The starting design is a nanobody of 120 residues directed at an HTH marR-type domain-containing protein from Actinoplanes.

Target sequence: MTAVRALVTEAVALRRTLSRRSGLTETELDALDHLVESPSTPSELARLLDVSTAASTGVVDRLERRGHVERRKHPTDRRRLEIHVTDHGRAELLRYLTPMLHALTELDQRMSPDERATVIRFLTGAQAAFRAVDGR

Starting design: QVQLQESGGGSVQAGGSLRLSCVASGSSVNFDYFDWYRQAPGKQRELVAGIFNNGNAEYGDFVKGRFTISRDNAKNTVYLQMDSLKPEDTAVYYCAAIDLLRIERGIQYWGHGTQVTVSS

Numbering runs sequentially along each chain rather than by an antibody scheme. The structures are models, and every effect on binding comes from a computed score, not an experiment.

The nanobody sits against helices of the target. In CDR1, D32 forms a salt bridge with target R90, and Y33 lies against target L94, T98 and H102. CDR2 covers target D87, A91 and R95, while CDR3 reaches target V36, E37, L97 and L101. Framework residues extend the interface to target T105, Q109 and R110. All mutations are in the binder.

## Design 1: A57T+I103V

Binder A57 has no steady contact, while I103 rests on target L97 and L101. The pair is predicted to bind far worse than the starting design, with no reliable pose. Valine may be too short for these leucines, though A57T could also be responsible.

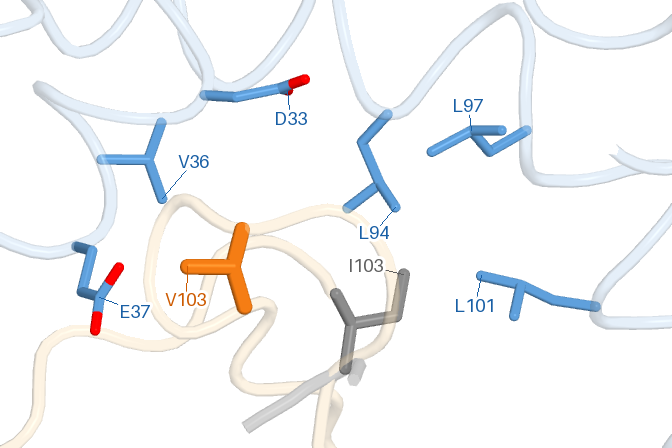
I103V overlaid on the earlier pose near target L97 and L101, with the old side chain gray, the new one orange and target residues blue. Each close-up shows one of several predicted models, with close polar atoms joined by dashes; some don't hold up in repeat predictions, and the text doesn't count them.

## Design 2: Y33F+L101I

Binder Y33 hydrogen-bonds to target H102, and binder L101 touches target V36 and E37. These conservative changes bring a large predicted loss, and the placement becomes uncertain. Phenylalanine lacks the hydrogen-bonding hydroxyl and isoleucine branches nearer the backbone, so either could disturb the fit.

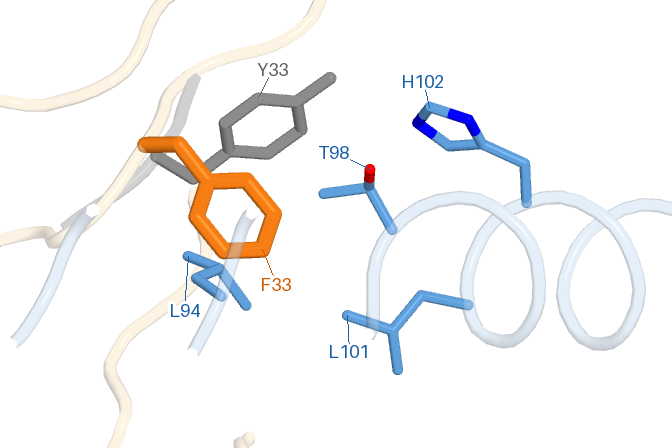
Y33F overlaid on the earlier pose, with target L94, T98 and H102.

## Design 3: D32A+N53H+L101M

Binder D32 pairs with target R90, N53 touches target D87, and L101 meets target V36 and E37. The combination is predicted to be very damaging. No dependable pose emerges, and removal of the salt bridge is one plausible cause.

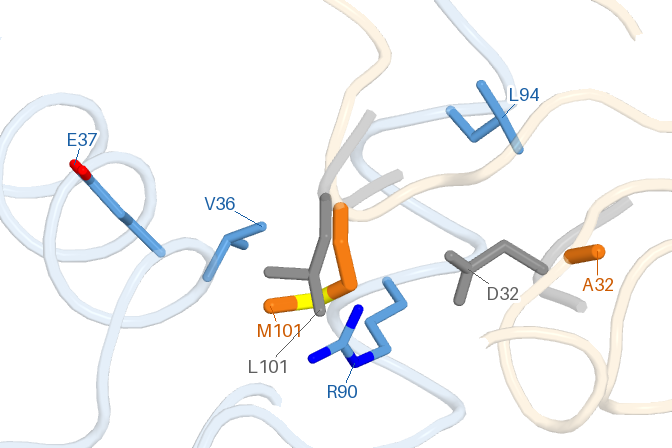
L101M and D32A overlaid on the earlier pose, with target V36, E37 and R90.

## Design 4: N53Y+I103V

Binder N53, beside target D87, gains a ring, and I103, on target L97 and L101, is shortened. The design is predicted to bind much worse and cannot be placed confidently. Sharing I103V with design 1 makes valine suspect without isolating it.

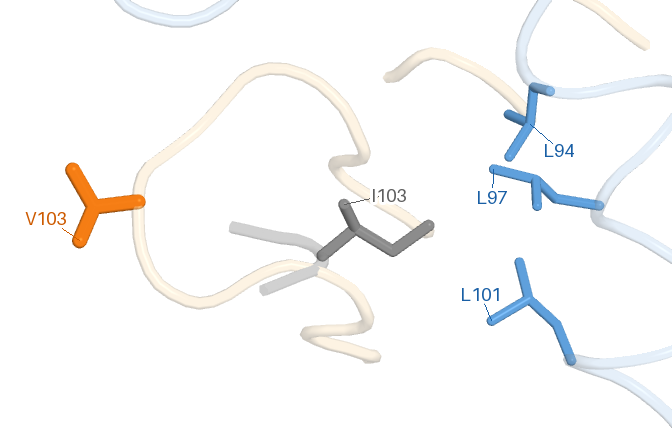
I103V overlaid on the earlier pose, with target L94, L97 and L101.

## Design 5: F52M+N53L+I103L

Binder F52 lies across target A91, L94, R95 and T98, with N53 on target D87 and I103 on target L97 and L101. This design is far inferior by the score, and its pose is unresolved. Flexible methionine may cover the helix less well than a flat ring.

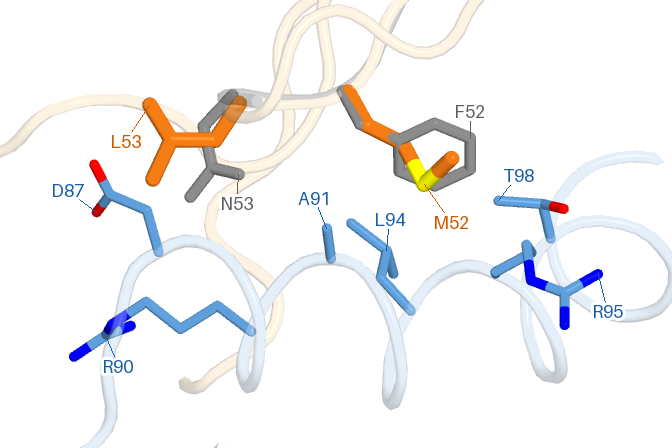
F52M and N53L overlaid on the earlier pose, with target D87, A91, L94, R95 and T98.

## Design 6: N54P+L101F

Binder N54 only grazes target H88 and A91, while L101 contacts target V36 and E37. The predicted loss is large, again without a trustworthy pose. Proline may distort CDR2, or phenylalanine may crowd its neighbors.

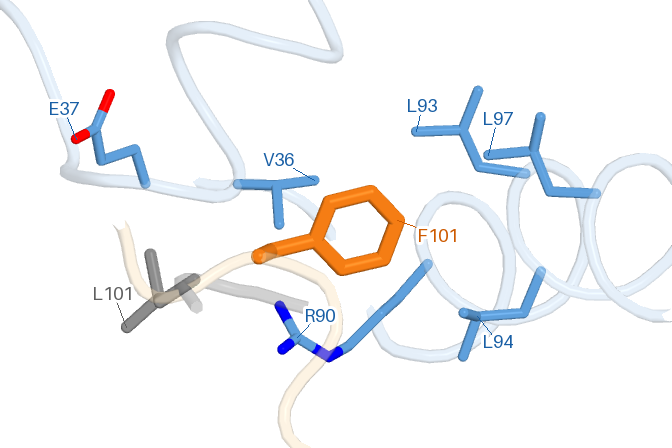
L101F with target V36, E37 and R90.

## Design 7: L101A+Q108R

Binder L101 leans on target V36 and E37, and Q108 hydrogen-bonds to target T105. The pair is predicted to bind better and becomes the best design so far. A101 keeps only the V36 contact, R108 lies against target L101, and binder Y37 replaces D35 as a hydrogen-bond partner of target H102. A small residue at binder position 101 may let CDR3 settle, consistent with the poorer designs carrying larger substitutes, but R108 may also contribute.

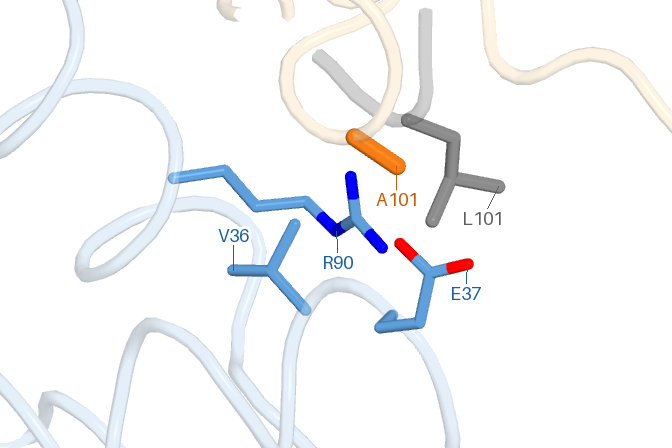
L101A with target V36, E37 and R90.

## Design 8: Y33K+N54R+L100I

In design 7, binder Y33 contacts target L94, T98 and H102, N54 touches target A91, and L100 sits among target V36, R90, L93 and L94. The mutations are predicted to be very harmful. I100 retains its partners and R54 shifts to target D87 and H88, but K33 keeps only L94. Binder F52 also loses target T98, and I103 loses target L97, so thinner packing along this helix is a likely cause.

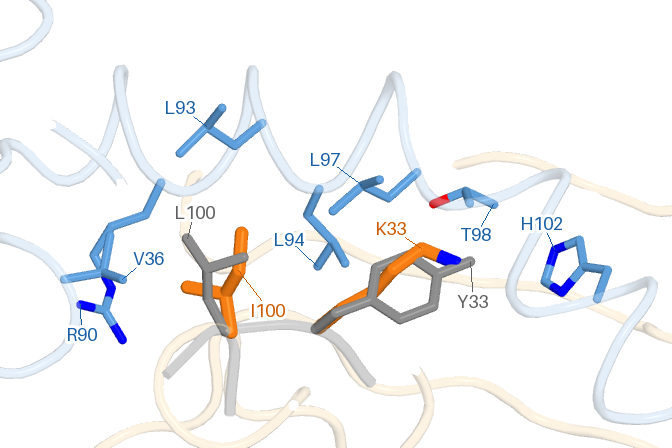
L100I and Y33K with target V36, R90, L93, L94, T98 and H102.

## Design 9: Y33M+F52V

Binder Y33 and F52 together cover the target helix from A91 to H102. Replacing both rings is predicted to bind worse. M33 touches only target T98, V52 only target L94, and binder R45 loses its backbone hydrogen bond to target Q109. The smaller side chains probably leave too much of the helix uncovered.

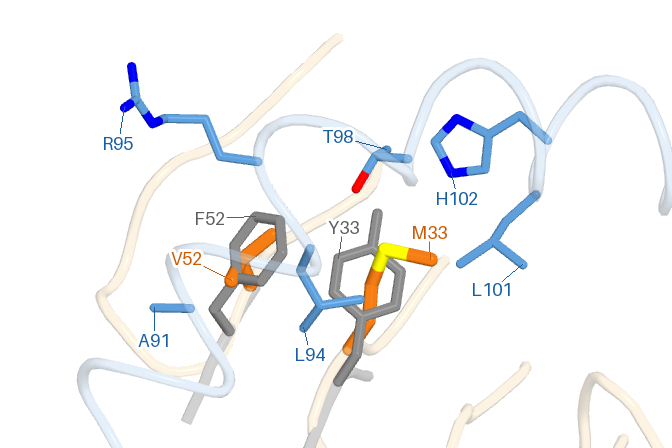
Y33M and F52V with target A91, L94, R95, T98 and H102.

## Design 10: Y33S+F52Y+L100P

The same two binder rings change, along with L100, which contacts target V36, R90, L93 and L94. The result is a large predicted loss with no credible pose. Serine removes considerable surface and proline may strain CDR3, so the effect of F52Y cannot be read separately.

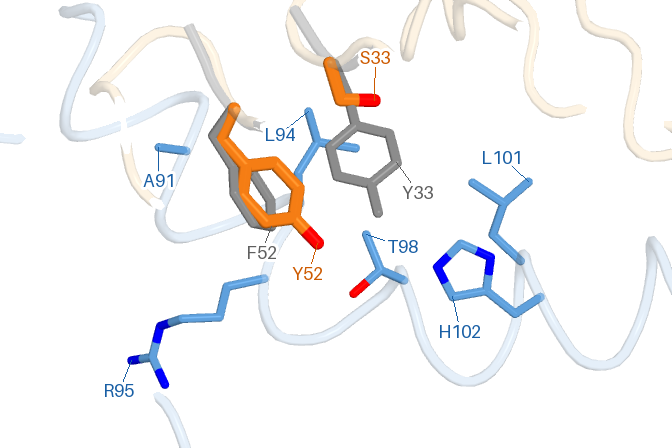
F52Y and Y33S overlaid on the earlier pose, with target L94, R95, T98 and H102.

## Design 11: F52P+I103V

Binder F52 spans target A91, L94, R95 and T98, and I103 touches target L97. By the score, the design is far inferior, and its position is uncertain. Proline removes both the aromatic ring and a backbone hydrogen-bond donor, which may destabilize CDR2.

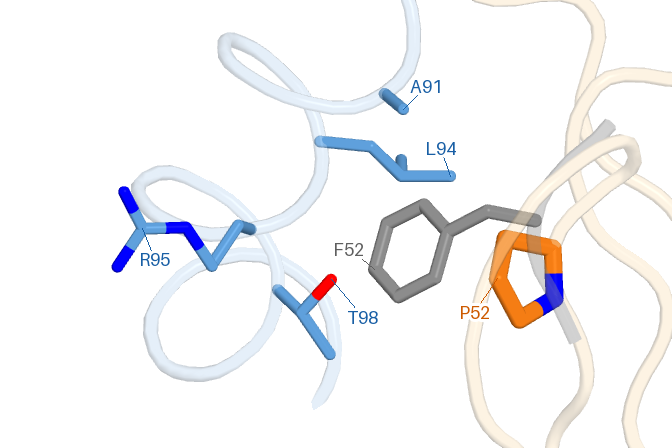
F52P with target A91, L94, R95 and T98.

## Design 12: F52Y+N53I

Binder F52 rests on target A91, L94, R95 and T98, and N53 on target D87. The pair is predicted to be advantageous and replaces design 7 as the best design so far. Y52 preserves the ring's contacts and adds a hydrogen bond to T98, while I53 stays on D87. The added bond may explain the gain, which comes despite some lost CDR3 packing, although I53 could share the credit.

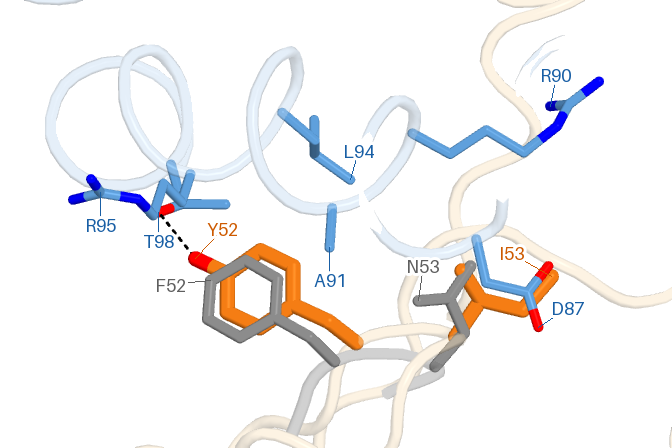
F52Y and N53I with target D87, A91, L94, R95 and T98.

## Design 13: N54D+I98V+G106L

Binder N54 touches target D87 and A91, I98 brushes target L94 and L101, and G106 has no steady partner. A predicted gain follows, and all three mutations are carried forward. D54 keeps the same neighbors, V98 settles on target L94, and L106 reaches target L94 and L97. The backbone of binder L100 also gains a hydrogen bond to target R90. Burying these target leucines is a plausible source of the improvement.

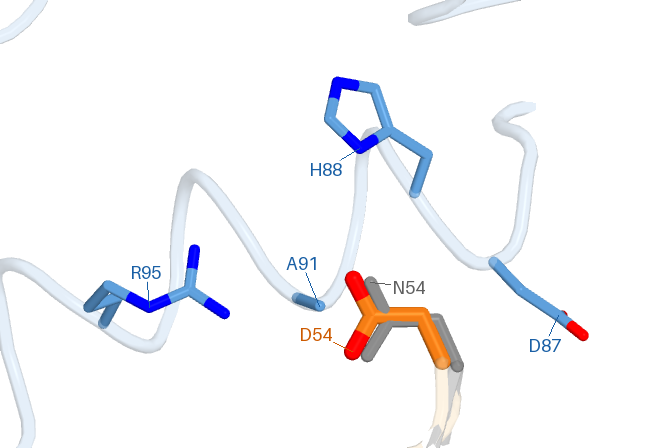
N54D with target D87, H88, A91 and R95.

## Design 14: Y33R+L100M+E104F

Binder Y33 contacts target L94, T98 and H102, and L100 meets target R90 and L93. Binder E104 forms a salt bridge with target R15 but lies near the like charge of target D33. The combination is predicted to bind better and is retained.

F104 nestles among target L14, R15, L18 and L97, M100 packs against target R90, L93 and L94, and binder R102 gains a hydrogen bond to the target D33 backbone. Filling a largely hydrophobic patch and removing charge repulsion probably outweigh the lost salt bridge. R33 keeps only L94, as K33 did, so it may simply be carried by the other changes.

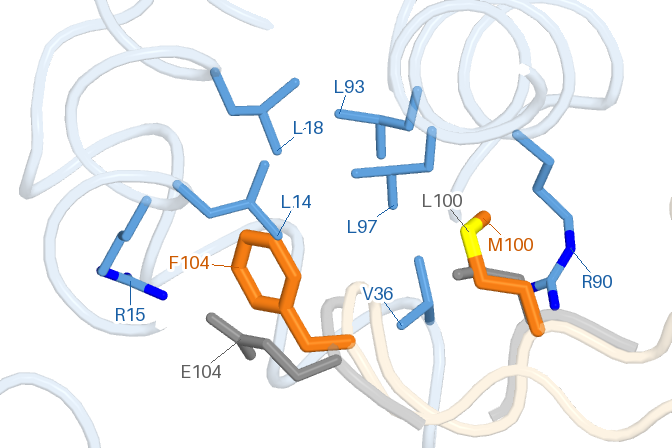
L100M and E104F with target L14, R15, L18, R90, L93 and L97.

## Design 15: N56I+I103L+R108Q

Binder N56 skims target R95, I103 contacts target L29, L32, D33 and L93, and R108 hydrogen-bonds to target T105. The mutations are predicted to be tolerated, with little net change, and are not kept. I56 remains peripheral, Q108 preserves the T105 bond, and L103 loses L29 and L32 but keeps its backbone hydrogen bond to D33. The retained bonds may explain why the lost contacts cost little.

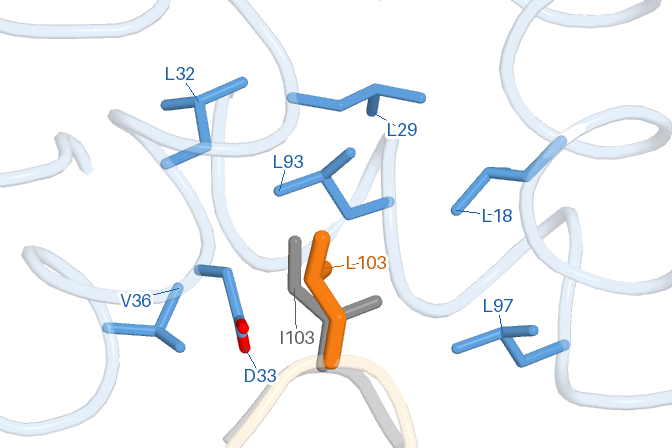
I103L with target L29, L32, D33 and L93.

## The final design

Design 14 is the best overall. It has a confidently modelled interface and is predicted to bind far better than the starting design.

Final sequence: QVQLQESGGGSVQAGGSLRLSCVASGSSVNFDRFDWYRQAPGKQRELVAGIYIDGNAEYGDFVKGRFTISRDNAKNTVYLQMDSLKPEDTAVYYCAAVDMARIFRLIRYWGHGTQVTVSS

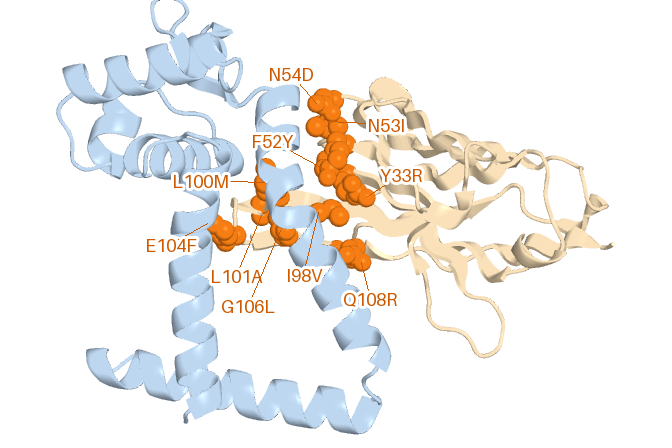
The final complex, with the target pale blue, the binder pale orange and side chains that differ from the start as orange spheres.

## What the target wants

The predictions favor hydrophobic CDR3 side chains against the target's leucines, although no mutation is tested alone. Binder F104 covers target L14, L18 and L97, while V98, M100 and L106 surround target L94. Binder position 103 takes isoleucine or, in the final setting, leucine. Position 52 suits an aromatic ring, with tyrosine able to hydrogen-bond to target T98, and position 101 suits alanine.

Complementary charges support this core in the model: binder D32 pairs with target R90, D54 with target R95, and R102 with target D33 and E37. Binder Y37 hydrogen-bonds to target H102, and arginine or glutamine at binder position 108 to target T105.

The predictions argue against proline at binder positions 52, 54 and 100, valine at 103, larger substitutes at 101, and an acidic residue at 104, near target D33. They also discourage giving up the ring at binder position 33 without added packing elsewhere.